Target: Antitermination protein

Target sequence: MRETKDILTAWKNTRILKRMGTEYPSKSAGIEGAPRDFDFRQYLTEEEAQIVDNAVLTLKADNVEHWAILTSFYLREISCSKQARILGKQTTEITKILLAAECFVRGHIIELFPKVA

Starting minibinder sequence: SNLSPEEAEELEDREDLLFIVLALIEGAADAIANSKLSPGEIAAFQRRLRRIQRLAASLPEEAEAQKALFDRKLARVMRRLDKLVKDFRAAQ

Structure prediction before any mutation:
Amino acid sequence: MRETKDILTAWKNTRILKRMGTEYPSKSAGIEGAPRDFDFRQYLTEEEAQIVDNAVLTLKADNVEHWAILTSFYLREISCSKQARILGKQTTEITKILLAAECFVRGHIIELFPKVA
Amino acid sequence: SNLSPEEAEELEDREDLLFIVLALIEGAADAIANSKLSPGEIAAFQRRLRRIQRLAASLPEEAEAQKALFDRKLARVMRRLDKLVKDFRAAQ
């Protein structure tokens, strides 16, 4: 299984793209000069993204602070040091909370992600 | 853009603070709606929100409109939590 940080980064890429209703460089033939940028970022399938959505919602129900720190780190890309300053905590405390939140998410997705041979 | 590097950093800091606080407010509202918080958890959450409020008060005056919105939203959540504590005590 992919590393949890890679899954959560791909989750963010998938959800930011979908949330914005992004006009992806369209294959529709009606747009001359459509953007040609190739995106090297990793994405989840919708099935995978839904599994992560549910795990993150479960984290929210279990520990609101852990959920807020995880989502701030991945969805808003707020560094652990900046979060520590904002929350009045030591950076190492934020890093430990983030790791715990990541392990919680991993525990809730490991049985549900498509098995690999 | 027309912002200096210092102005852009300060704006980003305000947006990050608002995001974190709104995430905490959203979580508290969901917990309140689902009756999942104990009185002790409510008190702990109130202390954390007050700490964040004090940190937000140190932001520059240029953020006055954002601070007013933040203060209004925070005050609303704090009232809801205080009401939950009062209801819990009345039910004892």

All structures and changes in binding described here are computational predictions, not experimental observations.

## Design 1: Ala23Leu

Ala23Leu, in the binder's first helix, gives a better predicted binder than the starting sequence. The start has no reliable modelled position on the target, whereas this design settles with Leu23 against target Trp67, Ala68 and Thr71. The larger hydrophobic side chain probably covers a patch of target helix that alanine's methyl group cannot. This design becomes the current lead.

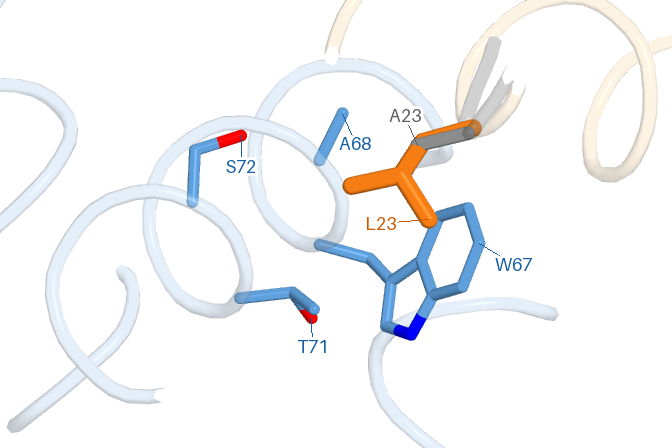
Ala23Leu, with the old side chain in gray, the new one in orange, and target Trp67, Ala68, Thr71 and Ser72 in blue. Throughout, dashed lines are the polar contacts of just the one model drawn; the text follows the consensus of the predictions, so the two can differ.

## Design 2: Asp16Met

With Asp16Met, also in helix 1, predicted affinity is lower than for the current lead. Asp16 forms salt bridges with target Arg76 and Lys82 and rests against Ile78 and Lys82. With methionine, the binder can no longer be placed with confidence. The likely cause is the loss of a negative charge between basic side chains, and Asp16 stays.

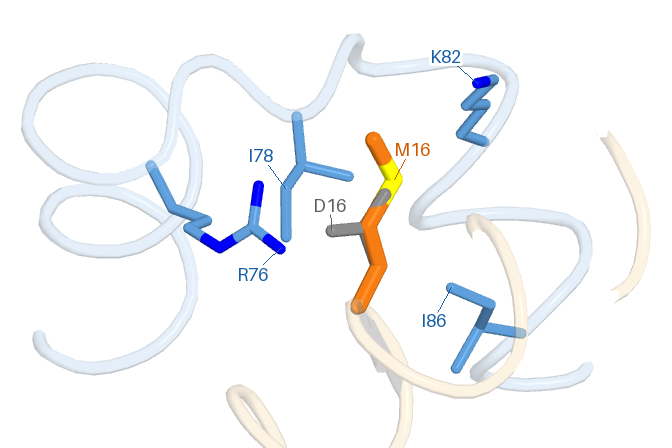
Asp16Met beside target Arg76, Ile78, Lys82 and Ile86.

## Design 3: Asp13Ser

Asp13Ser leaves predicted affinity essentially unchanged. Asp13, about a helical turn before binder Asp16, pairs with target Lys82 and Arg85, while serine only grazes Lys82. Binder Arg48 also comes near the like-charged target Lys89. The salt bridges at position 13 appear dispensable, but serine offers no advantage and is not kept.

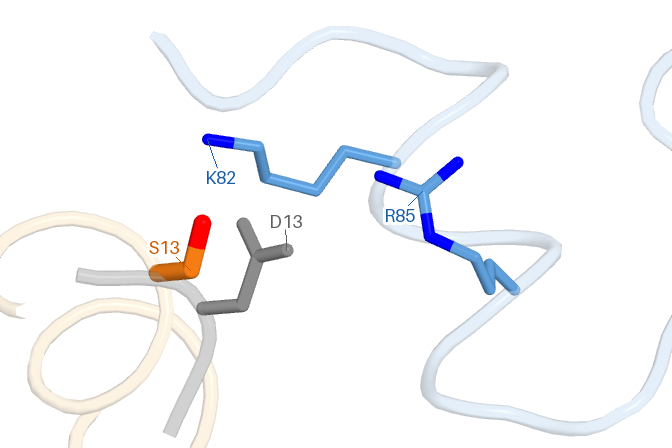
Asp13Ser with target Lys82 and Arg85.

## Design 4: Asp30Glu

The predicted effect of Asp30Glu, farther along helix 1, is neutral. Both acids form a salt bridge with target Lys60, and the longer glutamate also lies against that lysine. Elsewhere, binder Ile20 picks up contact with target Gln83. Either length seems able to deliver the charge, and the current lead retains Asp30.

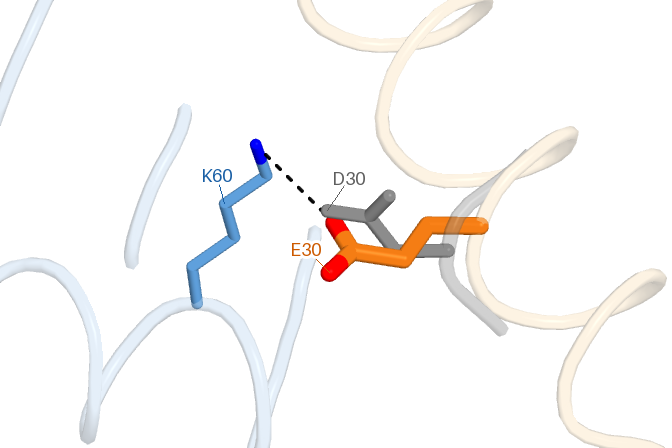
Asp30Glu next to target Lys60.

## Design 5: Asp16Gln

The Asp16Gln design is predicted to bind more weakly than the current lead. Aspartate's salt bridges to target Arg76 and Lys82 give way to a complex too uncertain to read contacts from. Glutamine can form hydrogen bonds but is longer and uncharged, which suggests that polarity alone is insufficient here. The replacement is dropped.

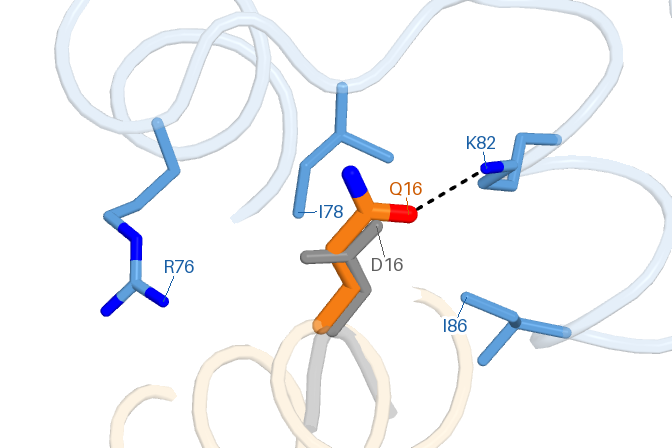
Asp16Gln among target Arg76, Ile78, Lys82 and Ile86.

## Design 6: Ile20Val

Ile20Val, in helix 1, is predicted to bind about as tightly as the current lead. Isoleucine touches target Ile78 and Ile86, while valine, a carbon smaller, reaches only Ile86. In helix 2, binder Arg51 gains contact with target Gly88, and binder Arg48 approaches the positive charge of target Lys89. This hydrophobic patch apparently tolerates a smaller branched residue, though Ile20 remains in place.

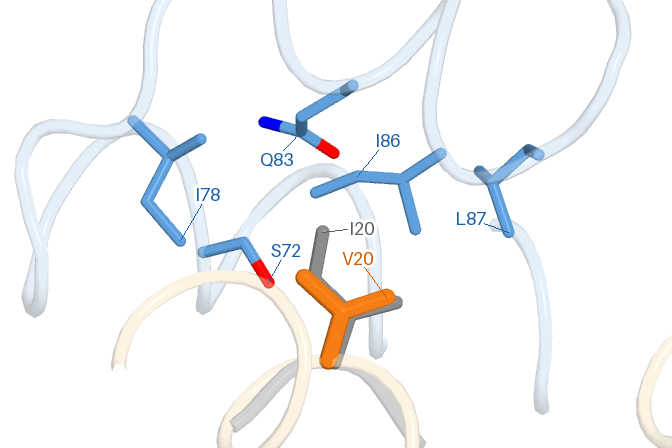
Ile20Val with target Ser72, Ile78, Gln83, Ile86 and Leu87.

## Design 7: Leu23Val

Predicted affinity holds steady with Leu23Val. Valine preserves leucine's contacts with target Trp67 and Ala68 but loses Thr71, and binder Arg48 again sits near target Lys89. Read alongside Design 1, this suggests that position 23 needs more hydrophobic bulk than alanine but need not reach the threonine. The current lead keeps Leu23.

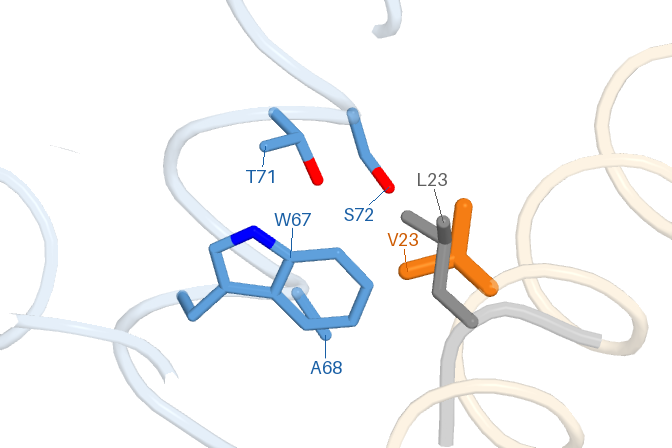
Leu23Val facing target Trp67, Ala68, Thr71 and Ser72.

## Design 8: Glu26Asn, Lys36Ala, Arg48Lys

Together, Glu26Asn, Lys36Ala and Arg48Lys have a neutral predicted effect. In helix 1, Asn26 gives up glutamate's faint contact with target Lys60 and Trp67. Loop position 36 has no lasting target contact in either form. In helix 2, Lys48 makes a salt bridge to target Glu65, where arginine had no consistent partner. Binder Glu12 and Asp16 also gain salt bridges to target Lys27.

The contacts do not explain why these added ion pairs bring no benefit. None of the replacements is carried forward.

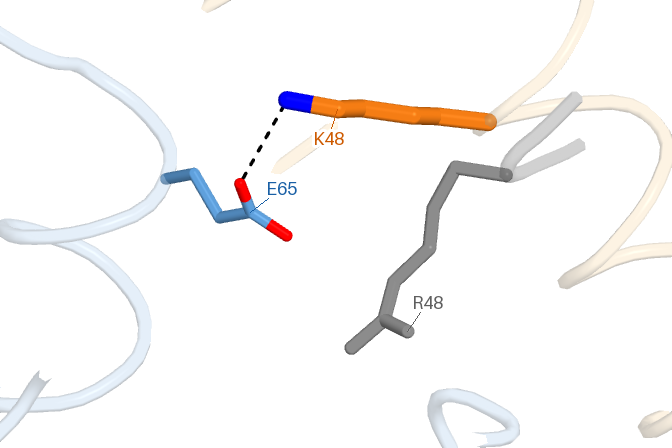
Arg48Lys near target Glu65, with the old binder superimposed on the new pose.

## Design 9: Phe19Tyr

With Phe19Tyr in helix 1, the design is predicted to bind more tightly. Both rings lie against target Ser72 and Arg76, so no new contact accounts for the gain. Tyrosine's hydroxyl may suit these polar neighbours better than the bare edge of phenylalanine, although no specific hydrogen bond is evident. This design, carrying Leu23 and Tyr19, becomes the current lead.

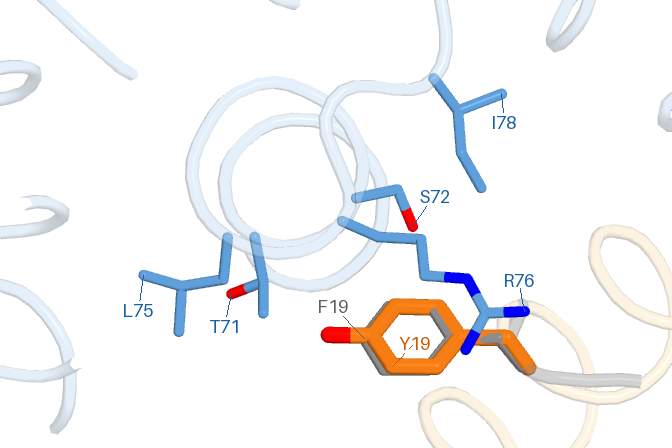
Phe19Tyr with target Thr71, Ser72, Leu75, Arg76 and Ile78.

## Design 10: Asp16Tyr, Tyr19Thr, Arg51Tyr

Combining Asp16Tyr, Tyr19Thr and Arg51Tyr makes a much poorer predicted binder. In the current lead, Asp16 bridges target Arg76 and Lys82, binder Tyr19 covers target Ser72 and Arg76, and binder Arg51 brushes target Leu87 and Gly88. The variant has no dependable bound arrangement. Losing the acid at 16 and the ring at 19 could both matter, but the replacements cannot be judged separately. All are set aside.

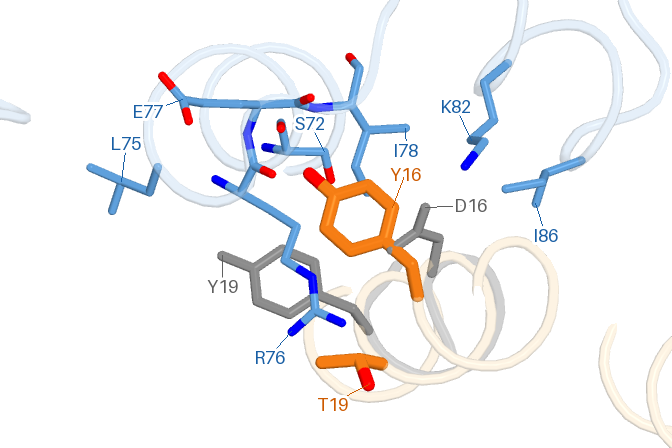
Asp16Tyr and Tyr19Thr overlaid on the earlier design's pose, near target Ser72, Arg76, Ile78 and Lys82.

## Design 11: Asp16Met

Asp16Met, now made alongside Tyr19, has a strongly negative predicted effect. The charge that pairs with target Arg76 and Lys82 is removed, and the binder's placement again becomes uncertain. Methionine might in principle suit the neighbouring target Ile78, but hydrophobicity seems a poor substitute for the salt bridges. The current lead stands.

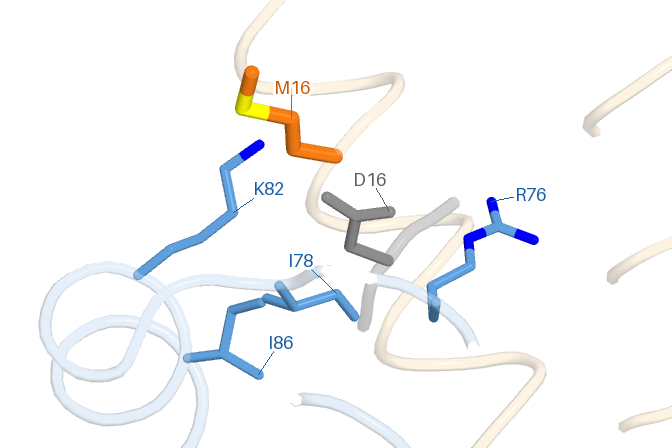
Asp16Met superimposed on the earlier design's pose, with target Arg76, Ile78, Lys82 and Ile86.

## Design 12: Glu12Tyr, Asp16Gln, Gly27Gln

Predicted affinity is far lower with Glu12Tyr, Asp16Gln and Gly27Gln, all in helix 1. Beforehand, binder Asp16 holds its salt bridges, Glu12 skims target Lys82, and binder Gly27 lightly meets target Lys60, Val64 and Trp67. Afterwards, no trustworthy complex emerges. Removing acids near the basic patch may weaken attraction, and a side chain at 27 may crowd the target helix, but this design isolates neither effect. It is not taken forward.

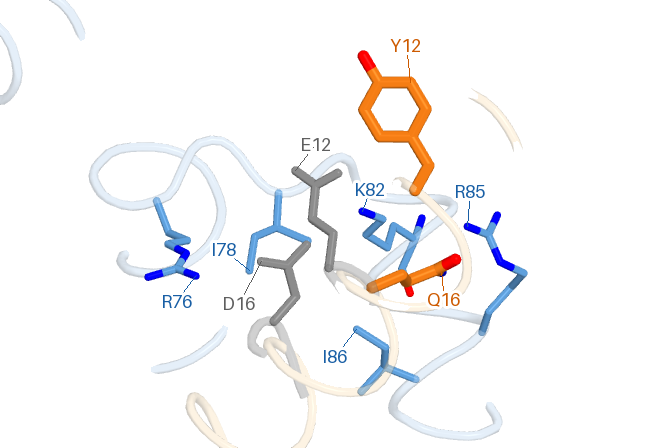
Asp16Gln and Glu12Tyr overlaid on the earlier design's pose, beside target Arg76, Ile78, Lys82 and Arg85.

## Design 13: Asp13Tyr, Glu15Trp, Glu41Met

Asp13Tyr, Glu15Trp and Glu41Met yield a predicted binder comparable to the current lead. Tyr13 trades a salt bridge with target Lys82 for packing against Lys82, Arg85 and Ile86. Binder Trp15 loses glutamate's marginal contact with target Arg76, and position 41 in helix 2 engages the target in neither form.

Binder Asp16 also loses its salt bridge to target Arg76, and binder Glu26 its packing against target Lys60. The new aromatic contact may offset these losses. With no net gain, the replacements are not adopted.

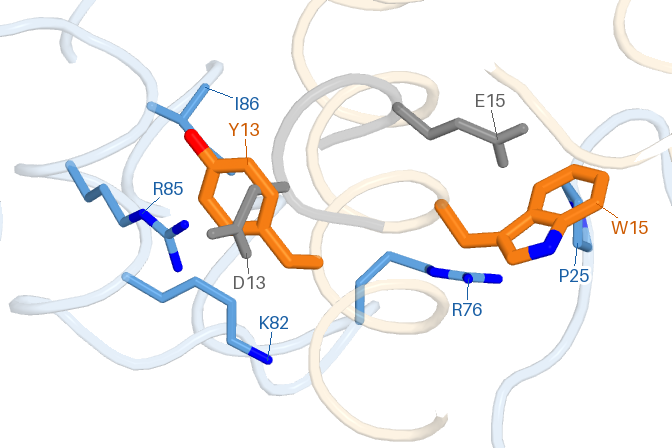
Asp13Tyr and Glu15Trp with target Pro25, Arg76, Lys82, Arg85 and Ile86.

## Design 14: Asp16Trp

Asp16Trp is predicted to bind far more weakly than the current lead. A small acid nestled among target Arg76, Ile78 and Lys82 becomes a large neutral ring, and the model finds no convincing way to seat the binder. Bulk may contribute, but loss of charge is what this replacement shares with the others at position 16. Aspartate is retained.

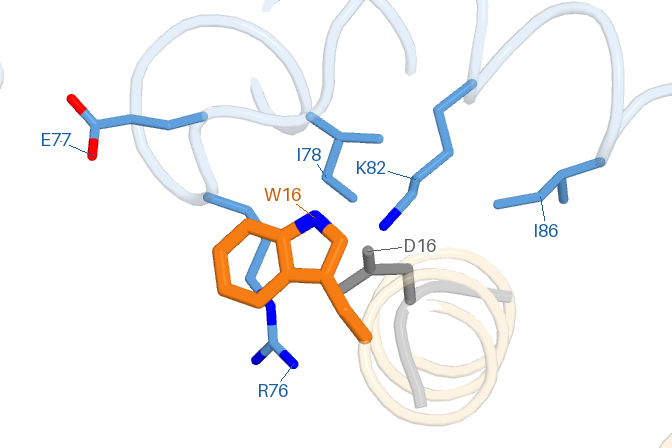
Asp16Trp placed on the earlier design's pose, near target Arg76, Glu77, Ile78 and Lys82.

## Design 15: Asp16Gln

Made alone on the current lead with Tyr19, Asp16Gln has a negative predicted effect. This time the contacts can be read: glutamine stays against target Ile78 and hydrogen-bonds to Lys82, but the salt bridges to Arg76 and Lys82 are gone. A neutral amide can thus fit the site and still fall short, which supports charge as the important property. Asp16 stays.

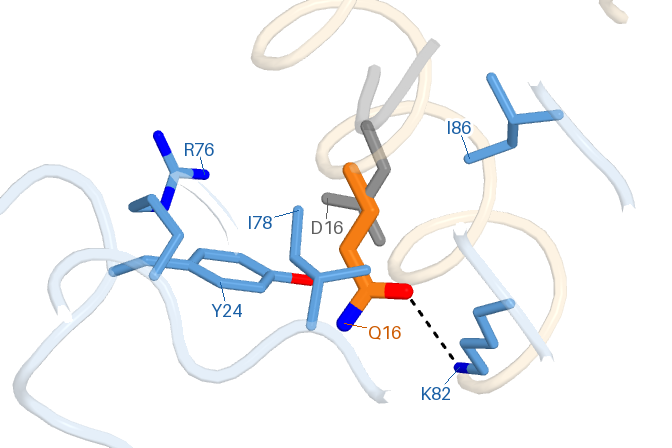
Asp16Gln with target Tyr24, Arg76, Ile78, Lys82 and Ile86.

## Design 16: Ala28His, Lys67Pro, Leu74Ile

Predicted affinity is far higher with Ala28His, Lys67Pro and Leu74Ile. Ala28 in helix 1 scarcely reaches target Val64, whereas histidine sits against it and hydrogen-bonds to target Glu65. Binder positions 67 and 74, in helix 3, make no persistent target contact before or after.

Along helix 1, Glu12 gains a salt bridge to target Lys82, and binder Asp13 and Ile20 gain contact with target Ile86 and Leu87, respectively. Binder Asp16 loses its packing against Lys82 but keeps the salt bridge.

His28 offers the most direct explanation, yet the helix 3 replacements could alter how the binder sits, particularly as proline tends to disrupt helices. The gain therefore belongs to the set, and all three enter the current lead.

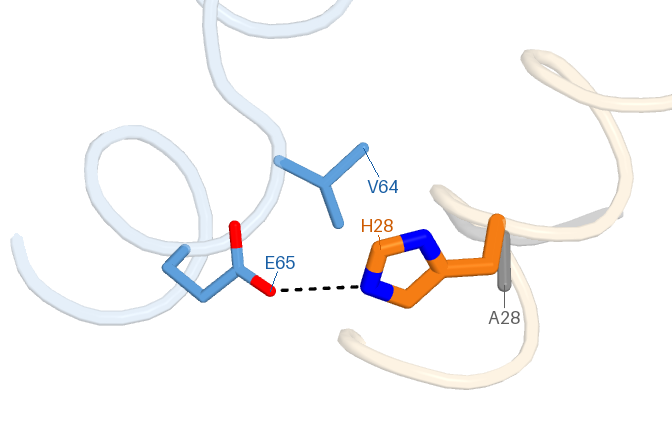
Ala28His beside target Val64 and Glu65.

## Design 17: His28Trp

His28Trp makes no appreciable difference to predicted affinity. Tryptophan maintains the contact with target Val64 and lies against Glu65 in place of histidine's hydrogen bond. That bond thus appears replaceable by the broader surface of a larger ring. His28 is kept.

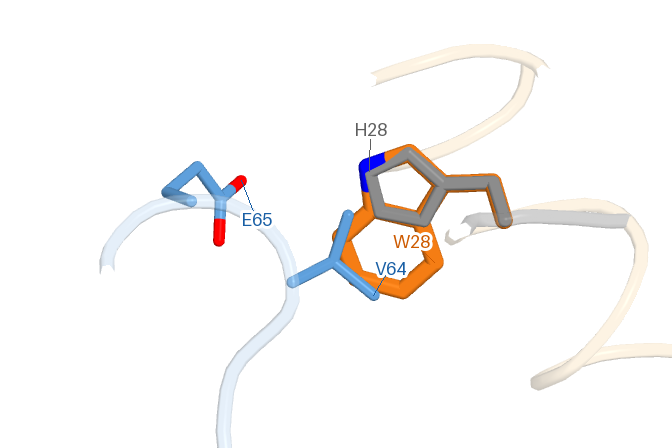
His28Trp beside target Val64 and Glu65.

## The resulting binder

The best design overall is Design 16, a far better predicted binder than the start, with a confidently modelled interface. It carries Phe19Tyr, Ala23Leu, Ala28His, Lys67Pro and Leu74Ile.

Final sequence: SNLSPEEAEELEDREDLLYIVLLLIEGHADAIANSKLSPGEIAAFQRRLRRIQRLAASLPEEAEAQPALFDRKIARVMRRLDKLVKDFRAAQ

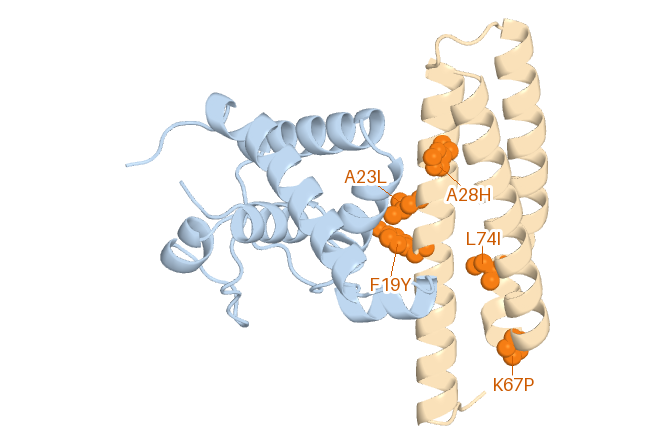
The whole final complex, with the target in pale blue, the binder in pale orange and side chains that differ from the start as orange spheres.

## What this target wants

The predictions favor a binder whose first helix presents a hydrophobic middle flanked by acids. The clearest preference is for aspartate at position 16, facing target Arg76 and Lys82. In the middle, they favor leucine or valine over alanine at 23, against target Trp67 and Ala68, and tyrosine over phenylalanine at 19, against target Ser72 and Arg76. Position 20 accepts isoleucine or valine. At 28, histidine and tryptophan serve similarly against target Val64 and Glu65, although both are assessed only alongside binder Pro67 and Ile74.

The flanking acids look more adaptable: position 13 tolerates serine, or tyrosine in combination, and 30 takes either acid opposite target Lys60. Binder Glu12, Glu26 and Arg89 add salt bridges in the final model, and Leu17 and Leu24 add packing, but their individual importance is untested.

The main thing the predictions argue against is a neutral residue at 16, whether polar, aliphatic or aromatic; glutamate there remains untried. They also give little reason to add salt bridges for their own sake, since extra ion pairs can leave predicted affinity unchanged.